A binder for this site on the DUF6630 domain-containing protein from Weeksellaceae had to cover loops rich in carboxylates and dotted with aromatic and other hydrophobic side chains, without burying charges unpaired. Target and binder were modeled together, so every structure and binding outcome here is a prediction, not a measurement.

Target sequence: MSEQEKIGYISLVKLCLRPNRQNDLSSFFDHLRDYSKDEDYMTTLNYVMEYSDKQNLFFIMVLDWKQDIETLQWRLSNSLSNNFDLAIELPNPKNYEQTASVAFDNIFEDYDKPLRNNGLQMGFIDTQSDEYVIFVHKIDDKEKVESAVEKIGYKYHEK

Starting minibinder, 63 residues: RRRPRILRMFRKPRPPDPNIRYFLAELADGSYAYIIRYIDRGTYDAVRISKETYLALRALWRA

Folding the sequences together gives this model.
């Protein structure tokens, strides 16, 4: 992992994680440099998302295009409570068709609105793929977040 | 040392096992790879595949 990429990930950690969880990821990034990269067919972003999942950090999170809406709601609710000390009423997944996925029209928009009403929003990392890589950040931090995402080698999007 | 840069990765949707993930990758040298990630072991298997196989698997995963 390049120094620029590491700076980008550390910036996202500082912007999107509660301070007492930030040390967990700093240690992870230090040990991530111990992995051989010469024959590695995995991306750094995938390792970061795996670790976030494994440690229940609710940091950078992946949803595939068939992902159920209940998982989206669960990930956002936990990100809000764990990292922002907020309990925000989010749309009820049961208000959607049982076969609906996060890829259905207006799903992300519906979940983003209550975040924006509380000074937060969803951010998206464009992996040039059919998956969704999401995180929660303060609206006021958008420029810093966008810069950090570019440092890790991706483009930032919002809804 | 001779690892081509990954241009894109596509994950298999709705993974049936919490400890296994499947990926298809486009590589910068114009080749393609199929990757099986073993989350619980922290390892993976990777094999180079033809463009034809890559496209067929992409189509199958989108069904």
């Amino acid at each position: 992992m390049s120094e620029q990429e590491k700076i980008g990930y550390i910036s996202l950690v500082k912007l999107c994680l509660r301070p007492n969880r930030q040390n967990d990821l700093s240690s992870f990034f230090d040990h991530l440099r111990d992995y051989s990269k010469d024959e590695d067919y995995m991306t750094t972003l995938n390792y970061v998302m795996e670790y976030s999942d494994k440690q229940n950090l609710f940091f950078i999170m992946v949803l595939d295009w068939k992902q159920d809406i209940e998982t989206l709601q669960w990930r956002l609710s936990n990100s809000l409570s764990n990292n922002f000390d907020l309990a925000i009423e989010l749309p009820n997944p049961k208000n959607y068709e049982q076969t609906a996925s996060v890829a259905f029209d207006n799903i992300f928009e519906d979940y983003d609105k209550p975040l924006r009403n509380n000074g937060l929003q969803m951010g998206f990392i464009d992996t040039q793929s059919d998956e969704y890589v999401i995180f929660v950040h303060k609206i006021d931090d958008k420029e810093k977040v966008e810069s950090a995402v570019e440092k890790i080698g991706y483009k930032y999007h919002e809804k | 040392r001779r690892r081509p840069r990954i241009l894109r990765m596509f994950r298999k949707p709705r993974p049936p096992d919490p400890n296994i993930r499947y990926f298809l990758a486009e590589l910068a040298d114009g080749s393609y790879a199929y990757i099986i990630r073993y989350i619980d072991r922290g390892t993976y298997d990777a094999v180079r595949i033809s463009k034809e196989t890559y496209l067929a698997l992409r189509a199958l995963w989108r069904a």

Mutations were all in the binder. Each design was compared with the parent sequence, the best one found up to that point.

F23M/A46R was predicted to bind far worse, and the parent sequence stayed. Strand residue F23 had rested against target M42 and N46, and A46 against target Y41. The variant could not be placed reliably, so its contacts are unknown. Arginine may have been too bulky beside the tyrosine, though the lost phenyl ring could also have mattered.

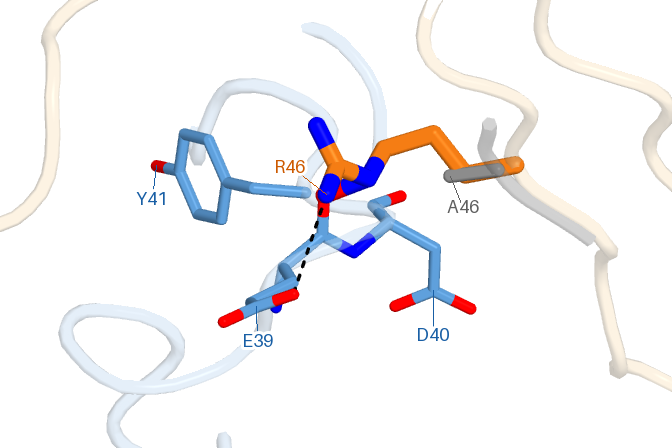
A46R near target E39, D40 and Y41, with the old side chain gray, the new one orange and target residues blue. Only one of the repeated predictions is pictured each time, with dashes for its possible hydrogen bonds; the discussion ignores those that don't recur across predictions.

With R37E/A63S, computed binding dropped sharply and no dependable complex emerged. R37, on the third strand, had lain against target M42 and Y47 and formed a salt bridge with E50, while terminal A63 only grazed target K66. Replacing that ion pair with two facing carboxylates was the likelier problem.

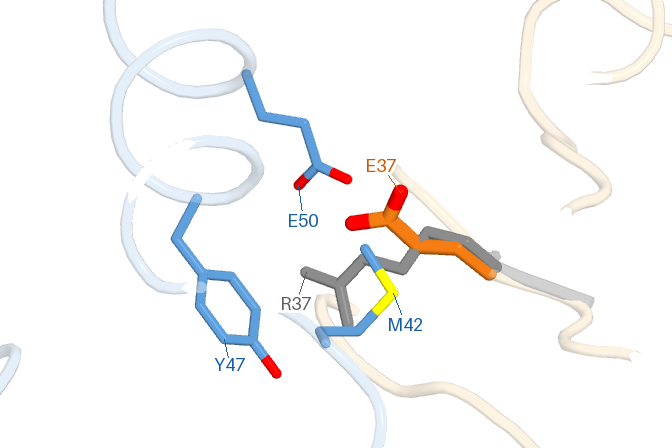
R37E laid onto the parent's pose, with target M42, Y47 and E50.

M9Q/R11F/K12L was predicted to bind better and became the parent sequence. In the first strand, M9 had touched target T43 and made a backbone hydrogen bond to S129. Q9 instead hydrogen-bonded to target N46 and paired its backbone with Q128 and D130. R11 had held target N46, V62, D64 and E131, the last by a salt bridge, whereas F11 lay against E131 and bonded through its backbone to D130. Binder R21 took over the salt bridge, and position 12 made no lasting contact either way. Better backbone pairing may explain the gain, but no mutation was tested alone.

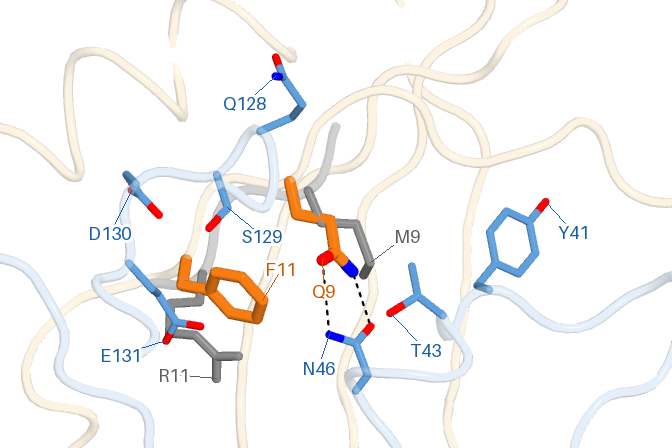
M9Q and R11F with target Y41, T43, N46 and Q128 through E131.

I39H/A46V sent computed binding far down. Loop residue H39 kept the isoleucine's contacts with target E50 and K54 and added a backbone hydrogen bond to K54, and V46 still touched target Y41. Binder A63 lost a backbone bond to target K66, but the contacts did not explain so large a drop.

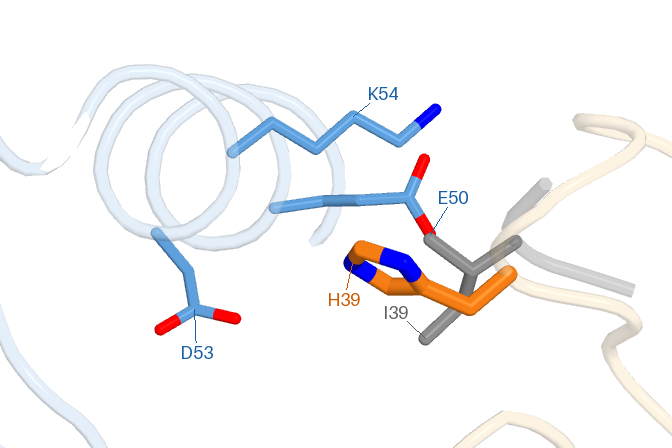
I39H beside target E50, D53 and K54.

R14H/R62I was also predicted to bind much worse, with no trustworthy pose. Loop residue R14 had made a backbone hydrogen bond to target D64 and lain along K66, while helix residue R62 only brushed target W65. Both mutations removed positive charge, which may have hurt against an acidic surface.

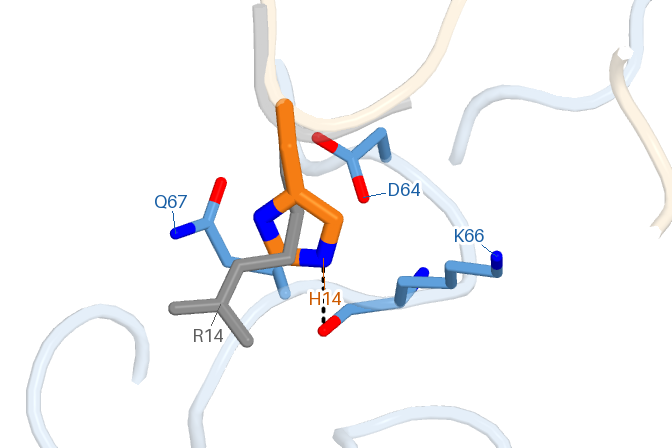
R14H with target D64, K66 and Q67.

R2L/A63G left computed binding about the same and was not carried forward. R2 had scarcely reached target D38, and A63 had made the backbone bond to target K66. Neither replacement held a contact, suggesting that these chain-end interactions contributed little.

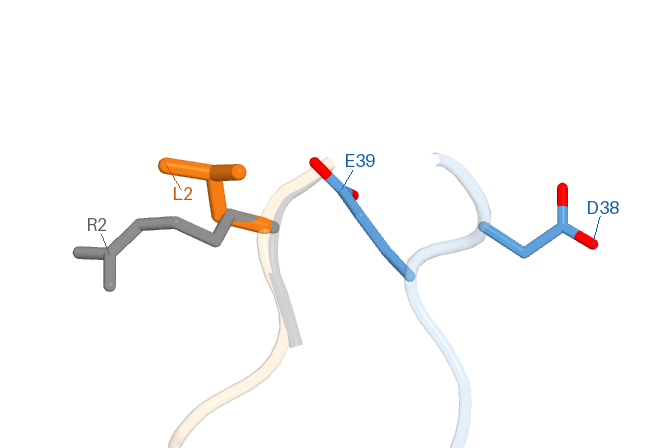
R2L near target D38 and E39.

For R14A/Y44W, computed binding fell steeply and the binder's placement became uncertain. Alanine removed the long side chain beside target K66. Y44, on the fourth strand, had nestled against target D40, Y41 and M42, hydrogen-bonding to D40 and to the backbone of E39 and Y41. Tryptophan is larger and lacks the hydroxyl, so either mutation could have been responsible.

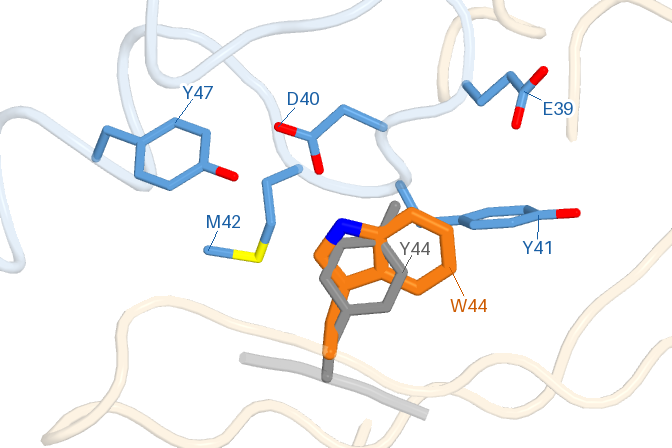
Y44W laid onto the parent's pose, with target E39 through M42 and Y47.

R2L/R14Y was predicted to bind worse. L2 only skimmed target E39. Y14 kept the arginine's contacts with target D64 and K66 and added a hydrogen bond to the K66 backbone, but binder Q9 lost its pairing with target D130, and binder P13 left target W65. Since R2L had been tolerated earlier, R14Y was the more probable cause.

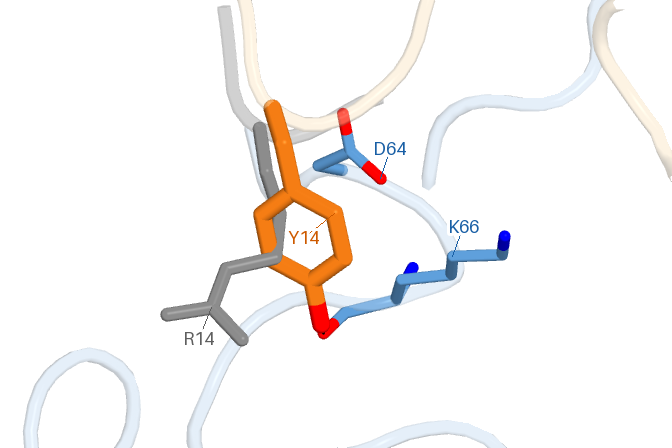
R14Y against target D64 and K66.

Computed binding went down heavily with Q9E/R14K/I39R, which gave no credible complex. Q9E put a negative charge where an amide had bonded to target N46, close to acidic D130. R14K kept the charge beside target D64 but lost the guanidinium group, and I39R put a cation where isoleucine had touched target E50 and K54. Their effects could not be separated.

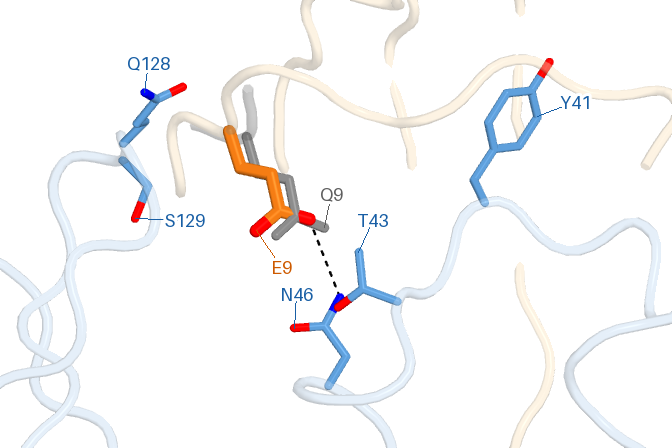
Q9E with target Y41, T43, N46, Q128 and S129.

R8Y/F11N was predicted to bind far worse and could not be positioned with confidence. Strand residue R8 had made only marginal contact with target Q128. F11 had covered target E131, and a small polar asparagine would offer much less surface there.

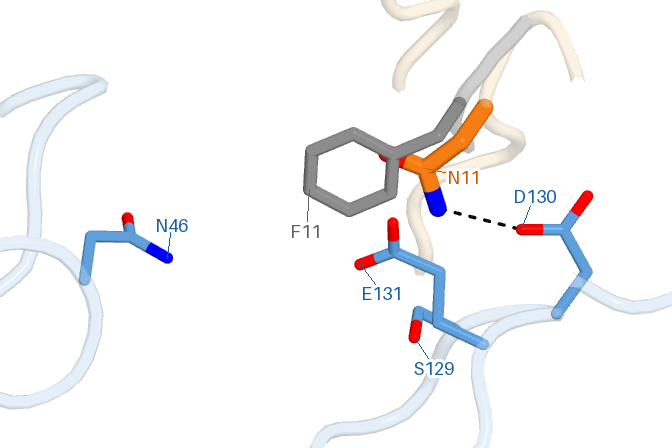
F11N with target N46, S129, D130 and E131.

R3Y/F11N likewise brought a large fall in computed binding and an unresolved pose. R3, in the N-terminal loop, had just grazed target D38 and D40. The shared F11N was the natural suspect, although both designs also gave up an arginine.

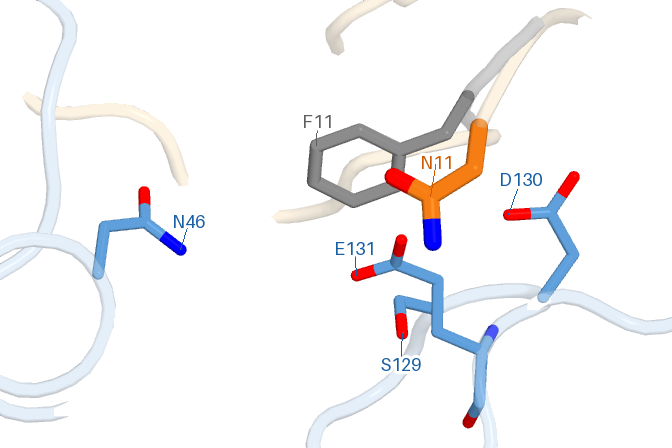
F11N laid onto the parent's pose, with target N46, S129, D130 and E131.

L7D/A33M/A63L was predicted to bind much worse. The mutated positions kept their contacts: 7 faintly with target Q128, 33 with Y41, and 63 through its backbone with K66. However, binder I6 lost target M42 and T43, and binder Q9 lost its bond to target N46. A bulkier residue over the tyrosine, or a new acid on the first strand, may have disturbed these neighbors.

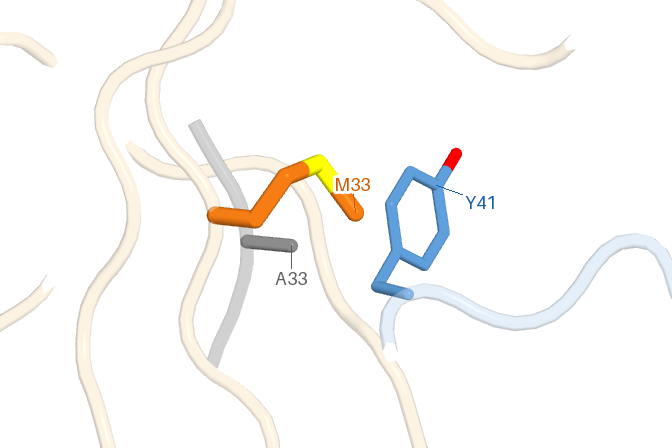
A33M beside target Y41.

With I6H/F11H, computed binding declined sharply and the binder shifted. Loop residue I6 had covered target Y41, M42 and T43, whereas H6 held no contact. H11 gained hydrogen bonds to target D130 and E131, but binder Q9 lost its pairing with target Q128, and binder R14 came near the like-charged target R75. The new polar bonds apparently could not make up for the displaced interface.

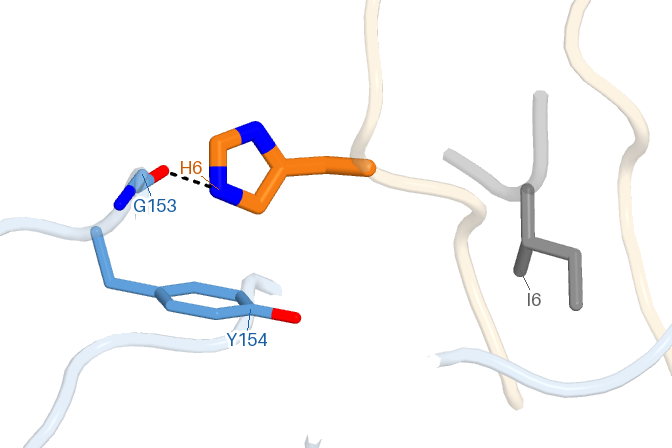
I6H with the old binder laid onto the new pose, showing target G153 and Y154.

Q9F/A46K lowered computed binding greatly, leaving no reliable model of the complex. Phenylalanine could not reproduce the glutamine's hydrogen bond to target N46, and lysine put a long, charged side chain against target Y41. All three enlargements of A46 had now fared poorly, consistent with limited room there, though each came with another mutation.

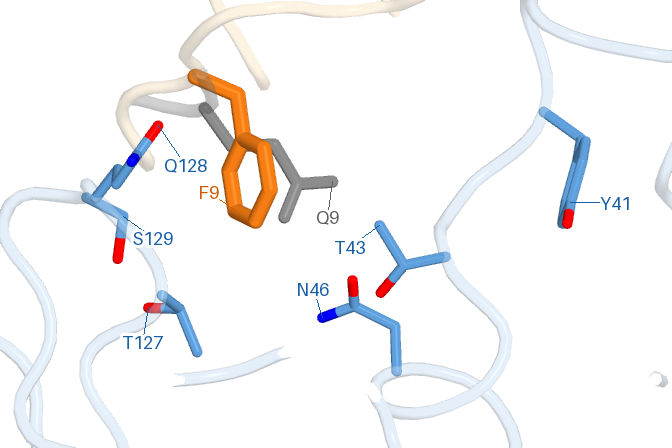
Q9F with target Y41, T43, N46 and T127 through S129.

R1Q/F23Y was predicted to bind about as well as the parent sequence, which was retained. Q1 dropped a faint contact with target E39. Y23 traded the phenylalanine's contact with target M42 for a hydrogen bond to the Y41 backbone, seemingly an even exchange.

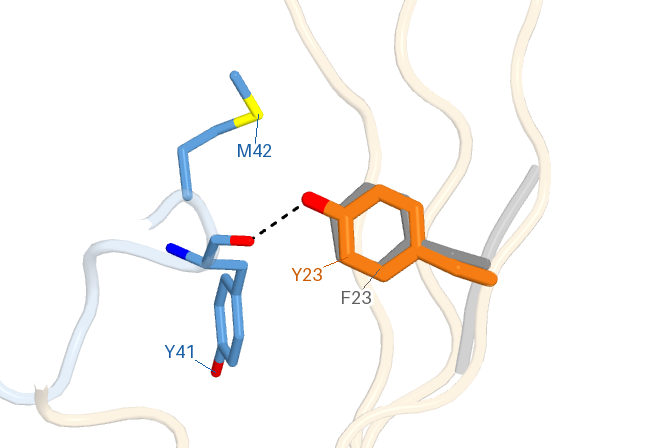
F23Y beside target Y41 and M42.

Computed binding went up with I6V/G42D, and this design became the parent sequence. The shorter V6 kept target Y41 and T43 but released M42. On the fourth strand, D42 lightly touched target Y47, where glycine had made no contact. Binder Y44 moved from target D40 toward E39. These small changes did not clearly account for the gain.

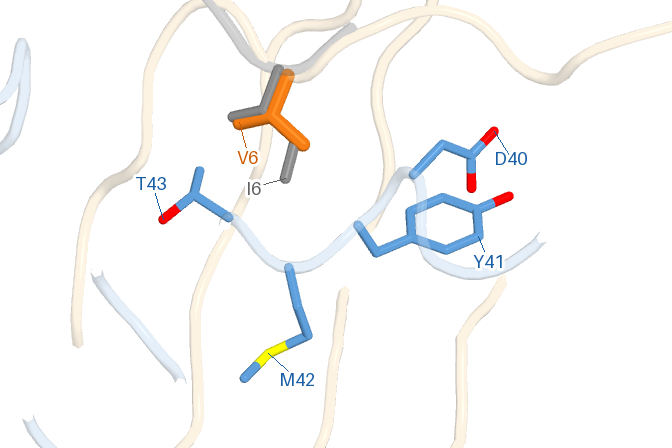
I6V with target D40, Y41, M42 and T43.

L7Y/R37A/I39Q was predicted to bind far worse, with no convincing placement. L7 had been peripheral, near target Q128, and I39 had rested on target E50. R37A removed both the salt bridge to E50 and the contact with target M42. Together with the R37E design, this suggested that the arginine mattered even when no repulsive charge replaced it.

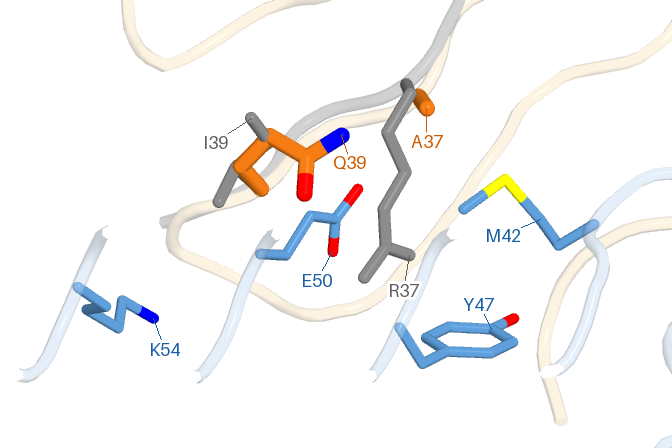
R37A and I39Q laid onto the parent's pose, with target M42, Y47, E50 and K54.

I35M/Y54F raised computed binding and was kept. On the third strand, I35 had touched only target Y41, while the longer, flexible M35 spanned D40, Y41 and M42 as binder Y44 withdrew from the latter two. Binder R2 gained a salt bridge to target D34, and binder R3 paired its backbone with target S36. Helix position 54 stayed out of the interface, so M35 was the more plausible contributor, though it was not isolated.

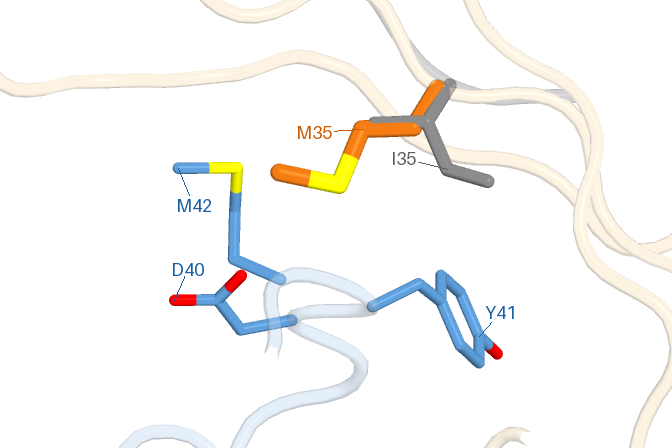
I35M with target D40, Y41 and M42.

That design was the best overall. It carried I6V/M9Q/R11F/K12L/I35M/G42D/Y54F and was predicted to bind far better than the starting minibinder.

Final sequence: RRRPRVLRQFFLPRPPDPNIRYFLAELADGSYAYMIRYIDRDTYDAVRISKETFLALRALWRA

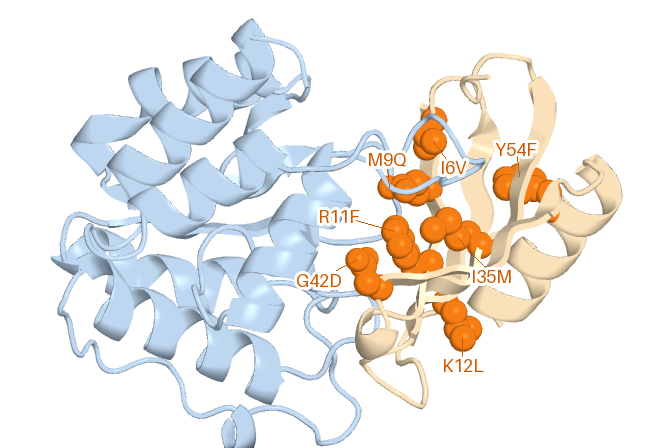
The final complex, with the target pale blue, the binder pale orange and side chains that differ from the start as orange spheres.

The predictions favored a largely hydrophobic cradle around target Y41 and M42: aliphatic V6, aromatic F23, flexible M35 and small A33 and A46, with Y44 against the adjoining acidic loop. They also favored a first strand paired with target Q128 and D130, carrying glutamine at 9 to bond with target N46 and phenylalanine at 11 to cover target E131. Charged and polar contacts bordered this core, with binder R37 meeting target E50, R21 meeting E131, D42 meeting R33, and R14 lying by D64 and K66.

Computed binding was poorer in designs that enlarged A33 or A46, replaced R14, R37, I39 or Y44, put histidine at 6, put asparagine or histidine at 11, or changed Q9 to an acid or an aromatic. Because mutations always came in groups, these were tendencies rather than single-residue effects. Positions 1, 2 and 63 appeared tolerant, and added hydrogen bonds did not by themselves ensure better predicted binding.